# Shaping a minibinder against a bacterial acetyltransferase

Our target is the [ribosomal protein bS18]-alanine N-acetyltransferase from Alteromonadaceae, an enzyme that acetylates the amino terminus of a ribosomal protein. The site we are looking at spans several strands, with loops and helical residues alongside, and it mixes hydrophobic, aromatic and charged side chains.

Here is the target: MKPQFSPLTIQNSDPYFELHKQGQYSPWSRKIFEDCLTKPYFAYSLDHDNQPLGYYIAMTVLDEVTLMDIVVSSAHQGNGFGKSLLQHLLDHCNQNNIQQIWLEVRESNAAAINLYDNAGFILVEQRVNYYPSAKGKEDALIMCCYLG

And here is our starting minibinder, 70 residues long: ERLRDRYIRLFVRIFRKNPEEVAEQFAKQFGPFEFSESGDDEENEEALYEALSKMSDEELLELIKALSEQ

In silico complex, binder last:
Amino acid sequence: MKPQFSPLTIQNSDPYFELHKQGQYSPWSRKIFEDCLTKPYFAYSLDHDNQPLGYYIAMTVLDEVTLMDIVVSSAHQGNGFGKSLLQHLLDHCNQNNIQQIWLEVRESNAAAINLYDNAGFILVEQRVNYYPSAKGKEDALIMCCYLG
Amino acid sequence: ERLRDRYIRLFVRIFRKNPEEVAEQFAKQFGPFEFSESGDDEENEEALYEALSKMSDEELLELIKALSEQ
């Protein structure tokens, strides 16, 4: 059976909150994670045979979307699921007349930056010492994909 | 936390493109926002940023929710 996308809601969130904790250096609390599954956010999970593969959480304001969180299970990385999640977001945004998608990414995350660049995101700004890291702080890259 | 900063940056970005809509929504919730009609966008953005920075998390989230419903 092929991997499938489903709306990510509070009711099915437990395995995806576990992915969030594993995938983020500074994970959100459970309460914040759940708050980001209700308006004005939208979220989708990707699973195969009840195995959680990944998810994304995004927020719509007017004609802009901000990708708030995107995670692929560490056990399933390297299989193109990050590209699949990002493509689903892009398709959703195109279907809903969104003009711009914004995101933030650690400057050291070369794999994610390459993924975003290949999908049409361009660098707009670099924020110095934005992310905490094991060695202090790290810059964030602010990227945008212009649609339409 | 970074969520608050992300909300503020999002709001300022929306303002850059939709200054009348943002000013109208701000005024509905908090009263008229004072900014220059001279067109100095950098001064107006900084003033907006400072005003947003003084809001409670709850006020800021409600403002963002109102904009998303349009």
């Amino acid at each position: 059976m092929k991997p499938q996308f489903s709306p990510l809601t509070i009711q099915n969130s437990d395995p995806y909150f576990e992915l969030h904790k594993q995938g983020q250096y500074s994970p959100w609390s459970r309460k914040i994670f759940e708050d980001c599954l209700t308006k004005p956010y939208f979220a989708y999970s990707l699973d195969h045979d009840n195995q959680p593969l990944g998810y994304y959480i995004a927020m719509t304001v007017l004609d802009e979307v901000t990708l708030m969180d995107i995670v692929v299970s560490s056990a399933h990385q390297g299989n193109g699921f990050g590209k699949s999640l990002l493509q689903h977001l892009l398709d959703h945004c195109n279907q809903n007349n969104i003009q711009q998608i914004w995101l933030e990414v650690r400057e050291s995350n070369a794999a994610a930056i390459n993924l975003y660049d290949n999908a049409g995101f361009i660098l707009v700004e670099q924020r110095v010492n934005y992310y905490p890291s094991a060695k202090g702080k790290e810059d964030a890259l602010i990227m945008c994909c212009y649609l339409g | 936390e970074r969520l608050r900063d992300r909300y503020i940056r999002l709001f300022v970005r929306i303002f850059r493109k939709n200054p009348e809509e943002v000013a109208e929504q701000f005024a509905k919730q908090f009263g008229p926002f004072e900014f220059s009609e001279s067109g100095d966008d950098e001064e107006n953005e900084e003033a907006l940023y400072e005003a947003l920075s003084k809001m409670s998390d709850e006020e800021l989230l409600e403002l963002i929710k109102a904009l998303s419903e349009q």

Every structure and binding effect we discuss comes from computation, not from measurement. Each mutant is built on the best design so far, which we call the reference, and is compared with it.

## The basic side chains of helix 1

We begin with R6P/R9M, which ranks lower than the starting design. Neither version can be placed reliably on the target, so we have no contacts to compare. Proline tends to disrupt a helix, and that may be part of the cost.

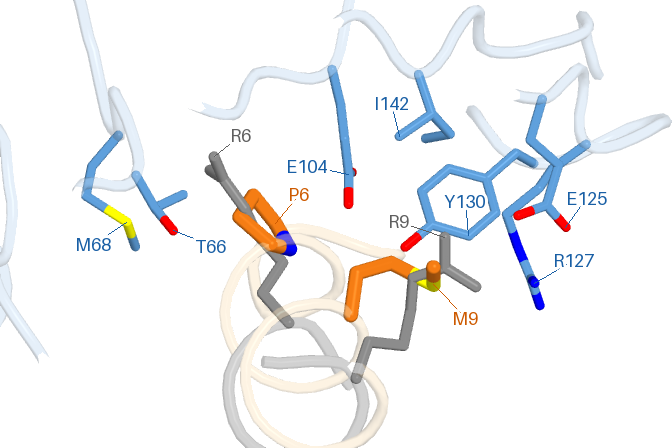
R6P/R9M is shown near target T66, M68, E104 and R127, with old side chains in gray, new ones in orange and target residues in blue. Here and below, any dashes link polar atoms that lie close in one sampled model; a bond that most other predictions lack is treated as absent in the text.

R13Q/K17H, farther along the same helix, also scores below the start. Two positive side chains give way to largely neutral ones, but the binding arrangement remains uncertain and we cannot point to a lost interaction.

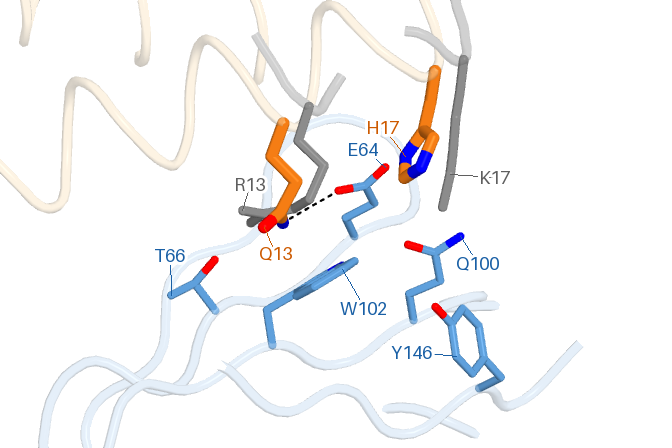
R13Q/K17H appears with target E64, T66, Q100 and W102.

What about aromatic rings? R6F/R13F is inferior by the score. Trading these arginines for hydrophobic bulk still leaves the binder without a well-defined position.

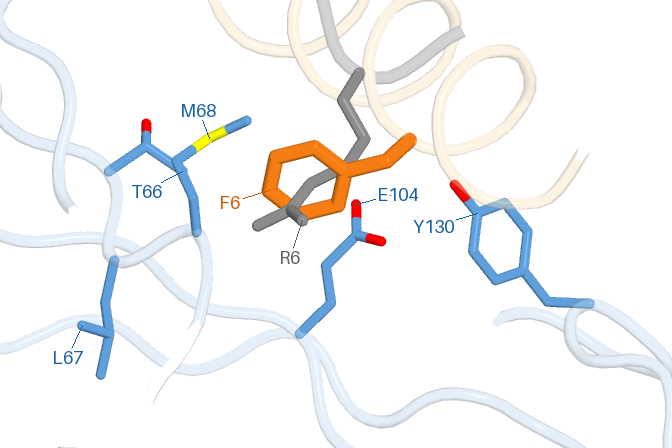
R6F is shown beside target T66, L67, M68 and E104.

R2I/R13Q changes the amino-terminal loop along with helix 1, and it too ranks lower. Again there is no dependable interface to explain it. All these mutants remove positive charge, which hints that some of that charge is useful, and the start remains our reference.

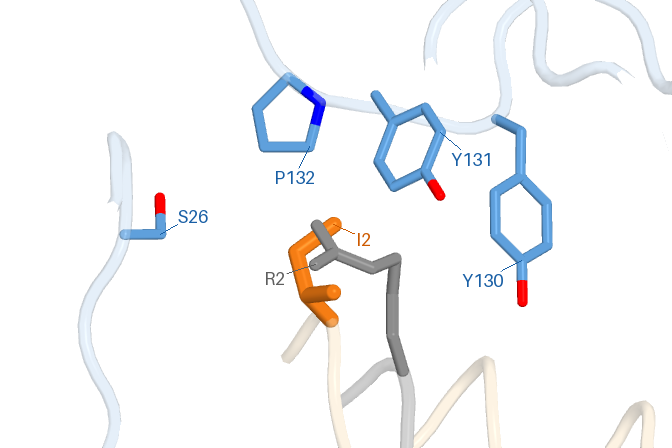
R2I is shown near target Y130, Y131 and P132.

Next comes L10I/K17R, and predicted affinity is higher. The binder now has a defined placement. Its I10 rests against target M59 and T66, while its R17 forms salt bridges with target D63 and E64 and lies along Q100. Arginine's broad, charged tip is well suited to neighboring carboxylates, although we cannot separate its effect from that of the isoleucine. We carry both mutations forward.

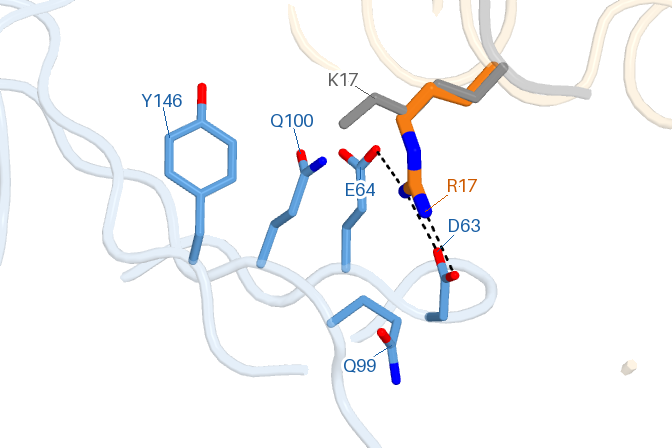
K17R appears with target D63, E64, Q99 and Q100.

## Helix 2 and target L62

E21M/Q70E, in helix 2 and at the binder's tail, scores about level with the reference. M21 touches target L62, as the glutamate does. Binder position 70 goes from grazing that leucine to resting on it, and binder I10 picks up target V61. The extra contact brings no clear benefit, so we keep neither mutation.

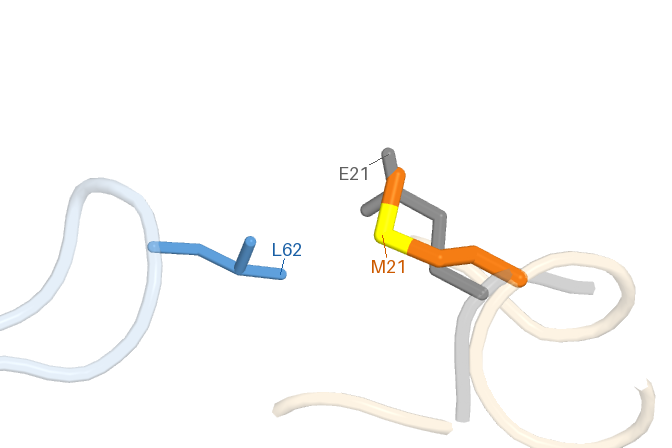
E21M is shown next to target L62.

With E21L/D57K, the design ranks higher and becomes the reference. L21 keeps the contact with target L62, while position 57, in helix 4, has no consistent partner before or after. Binder I10 shifts from target M59 to V61, and binder I14 loses target L62.

Leucine against leucine plausibly avoids the cost of shielding a carboxylate from water. But methionine is hydrophobic too, and its mutant makes no headway, so leucine's shape or the accompanying charge changes may matter.

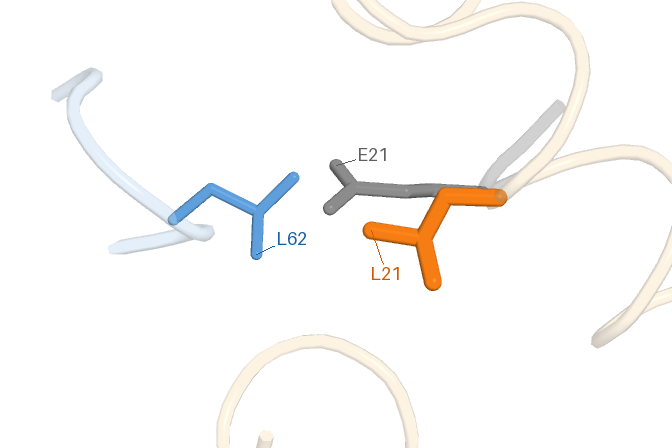
E21L is shown next to target L62.

## Helices 1 and 4 along the target's strands

Y7H/I10V puts two smaller side chains on helix 1 and is expected to reduce affinity. H7 retains the tyrosine's hydrogen bond to target Y41 and its contact with M59. V10 keeps target T66 but exchanges V61 for M59, and binder L61 gains target Y41. Perhaps valine is too short to reach V61, though the histidine could share the blame.

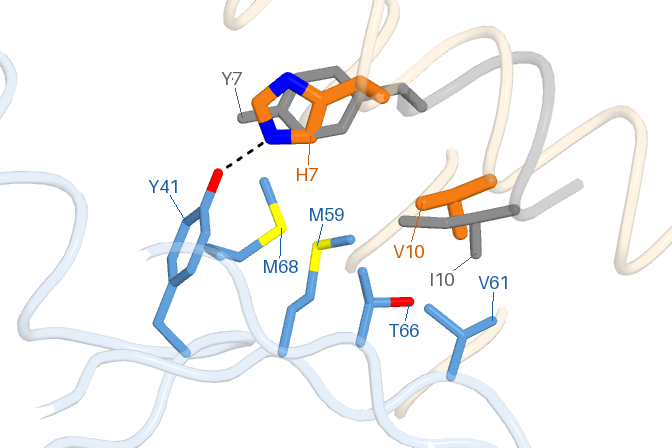
Y7H/I10V appears among target Y41, M59, V61 and T66.

Now take R13L/L61R, which scores below the reference. L13 still lies against target W102, but it cannot make the arginine's hydrogen bond to target T66. In helix 4, R61 leaves target P40 for Y41 and hydrogen-bonds to target T38 and the backbone of D35 and K39.

Elsewhere, binder D5, R9 and S68 gain contact with target Y130, I142 and P40, respectively. However, binder I10 loses target V61, and S68 loses its hydrogen bond to the backbone of target T60. The new interactions may come at the price of a poorer fit along the strands.

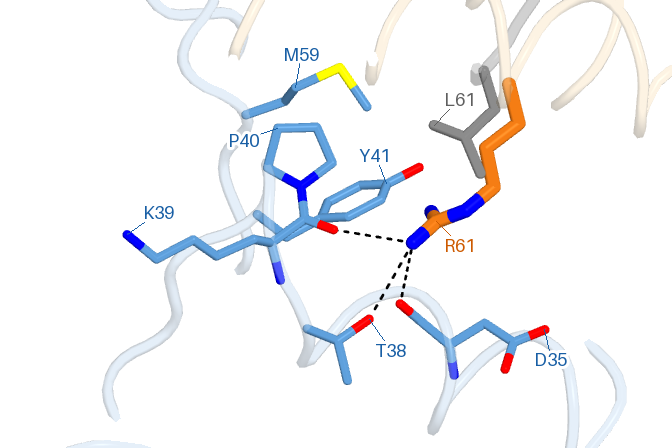
L61R is shown with target D35, T38, K39, P40 and Y41.

## The target's acidic turn and the ends of the binder

R9M/I14L/N18Y is superior by the score, and we keep all three mutations. M9 preserves the contact with target R127 while removing a positive charge that sits close to it. L14 holds on to target V61 and E64 and adds L62. In the loop after helix 1, Y18 touches target L62 as the asparagine does, and also reaches D63, to which it hydrogen-bonds. Less repulsion, broader packing and the new polar link could each contribute.

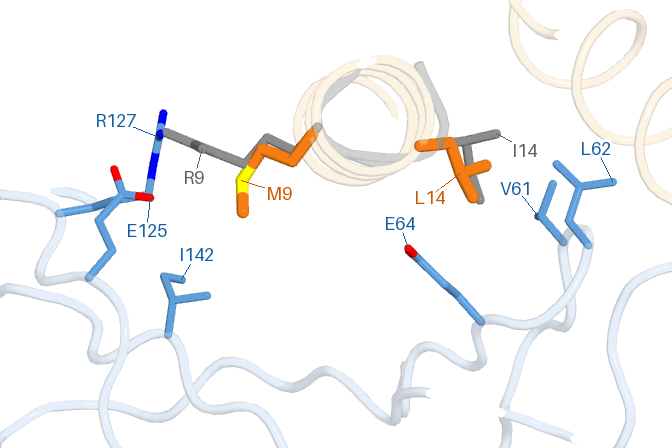
R9M and I14L appear with target V61, L62, E64 and R127.

E1D/S68A alters both ends of the binder and is expected to enhance affinity. Where E1 only brushes target W28 and I32, D1 makes a backbone hydrogen bond to W28 and settles against I32. A68 gives up the serine's hydrogen bond to the backbone of target T60 and meets P40 instead. Alanine favors helices and suits the nonpolar proline ring, so either end could supply the gain. This mutant becomes our reference.

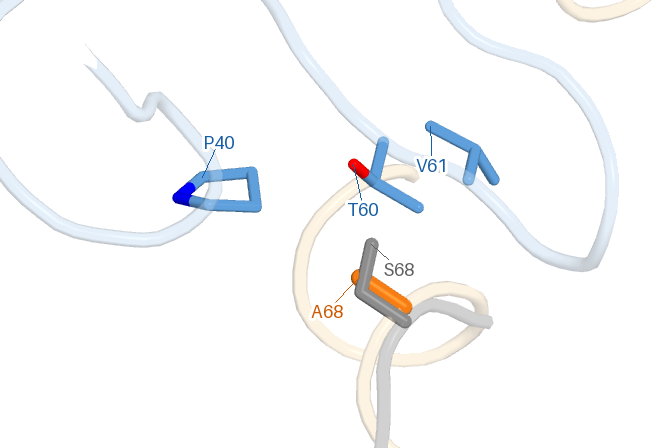
S68A is shown near target P40, T60 and V61.

For I10F/Y18F, predicted affinity is lower. F18 stays on target L62 but, lacking the hydroxyl, loses both the hydrogen bond and the contact with D63. F10 still touches target V61, yet nearby binder L14 loses V61 and E64, which suggests that the larger ring crowds its neighbor. New contacts from binder M9 to target I142 and from binder I64 to target P40 apparently do not compensate.

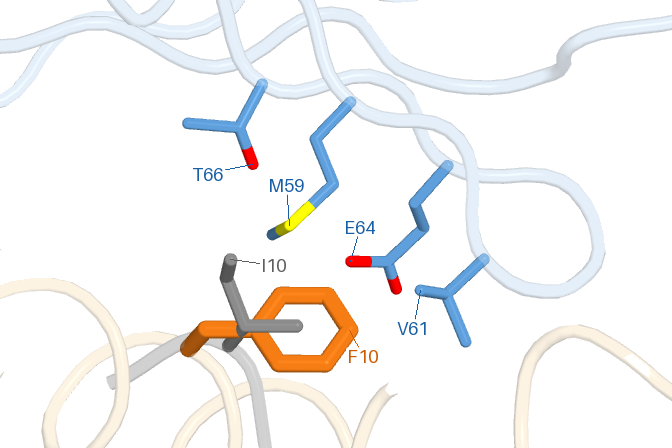
I10F appears among target M59, V61, E64 and T66.

## The first turns of helix 1 and the binder's periphery

R6I/Y7L ranks lower than the reference. Notice how much binder R6 does: it forms a salt bridge with target E104 and hydrogen-bonds to the backbone of target L67 and M68. Isoleucine retains only the packing against M68 and E104. Meanwhile, L7 trades the hydrogen bond to target Y41 for contact with M59.

Binder D1 and L3 also lose target I32 and W28, respectively, although binder R13 gains a salt bridge with target E64. The missing polar interactions are a likely cause of the decline.

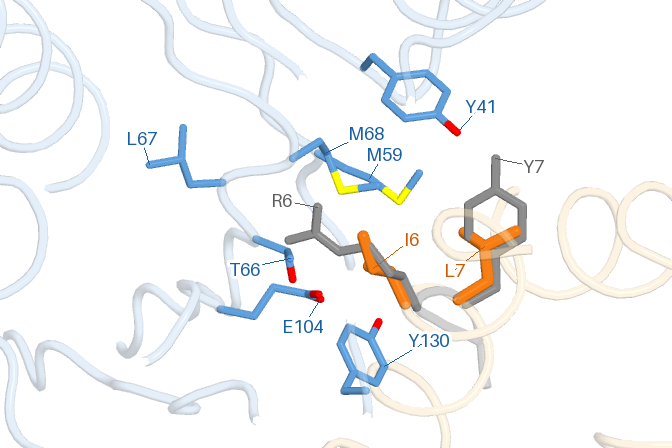
R6I/Y7L is shown with target Y41, M59, L67, M68 and E104.

G39A/S53Q, in a binder loop and helix 3, leaves predicted affinity essentially unchanged. Neither position has a lasting contact with the target in either form, which fits the result, and the reference stands.

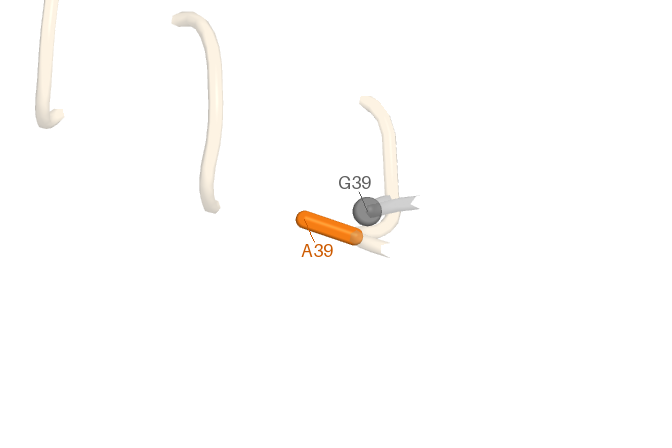
G39A is shown with no target residue close enough to draw.

We return to helix 1 with R6E/Y7M, which is inferior by the score. E6 still touches target M68 and E104, but the backbone hydrogen bonds disappear, and the salt bridge gives way to two acids side by side. M7 only skims target Y41, and binder D1 loses target I32. Charge repulsion probably adds to the cost of removing the arginine, though the tyrosine is again lost with it.

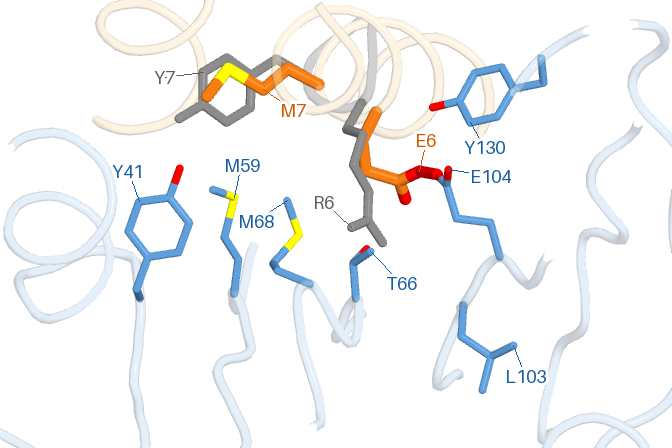
R6E/Y7M appears with target Y41, M59, M68 and E104.

L3M/F35Y ranks about even with the reference. M3 keeps target W28 and exchanges C36 for Y41 and M68, while binder loop position 35 makes no regular contact with either ring. This patch of the target seems to accept either hydrophobic side chain, and we carry neither mutation forward.

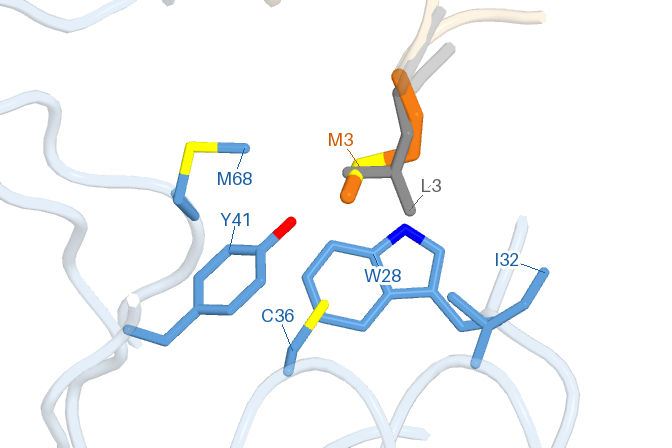
L3M is shown among target W28, I32, C36, Y41 and M68.

With Y7F/K65H, predicted affinity is about the same, so the reference stays. F7 loses the hydrogen bond to target Y41 and leans on M59. In helix 4, K65's packing against target P40 gives way to a light touch from histidine on K39 and P40.

The hydroxyl at binder position 7 therefore looks dispensable. That points toward R6 as the costly loss in R6I/Y7L and R6E/Y7M, although a six-membered aromatic ring at position 7 may matter as well.

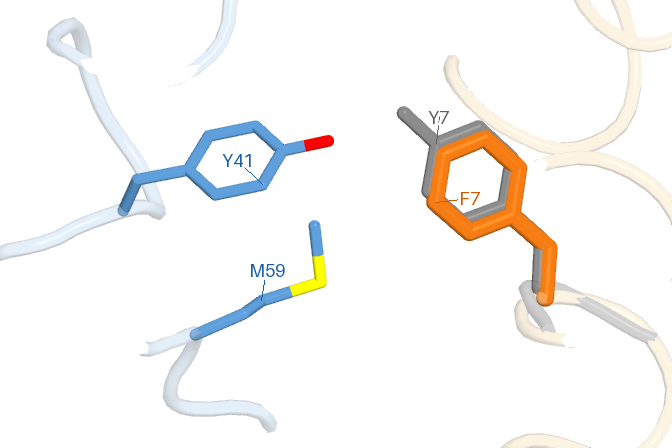
Y7F is shown beside target Y41 and M59.

## The interface as a whole

Our best design carries E1D/R9M/L10I/I14L/K17R/N18Y/E21L/D57K/S68A. It ranks far higher than the start, and its interface is predicted with confidence.

Its sequence is: DRLRDRYIMIFVRLFRRYPELVAEQFAKQFGPFEFSESGDDEENEEALYEALSKMSKEELLELIKALAEQ

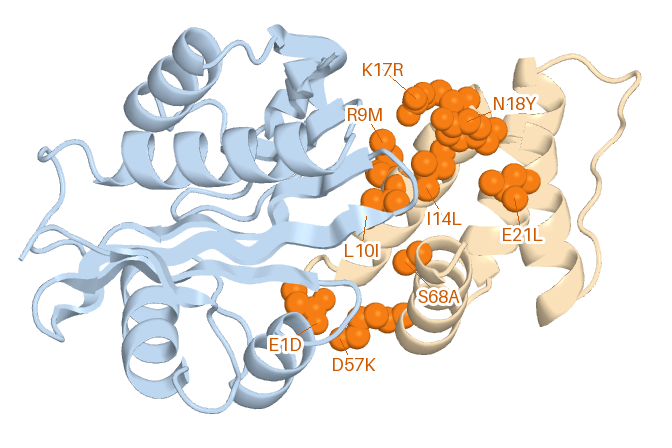
The final complex is shown with the target in pale blue, the binder in pale orange and side chains that differ from the start as orange spheres.

So what does this target want? The predictions favor an interface carried by helix 1, with arginines facing polar partners. Binder R6 meets target E104 and the nearby backbone, R13 meets target T66 and W102, and R17 meets target D63 and E64. At position 9, beside target R127, the favored design has a neutral methionine.

Around target V61 and L62, the predictions favor branched aliphatic side chains, here binder I10, L14 and L21, with Y18 offering a hydroxyl to target D63. Helix 4 adds support, placing I64 on target M59, L67 on target V61, and K65 and A68 on target P40. At the amino terminus, binder D1 and a hydrophobic residue at position 3 engage target W28, while R2 lies against target Y130 and Y131. Binder position 7 appears to accept tyrosine or phenylalanine.

Because the mutations come in groups, these preferences remain inferences. With that caution, the predictions argue against hydrophobic replacements for binder R6 or R13, an acid facing target E104, a smaller or much bulkier residue at position 10, and removal of the hydroxyl at position 18. They favor a closely fitted hydrophobic center, flanked by charges that complement the target's own.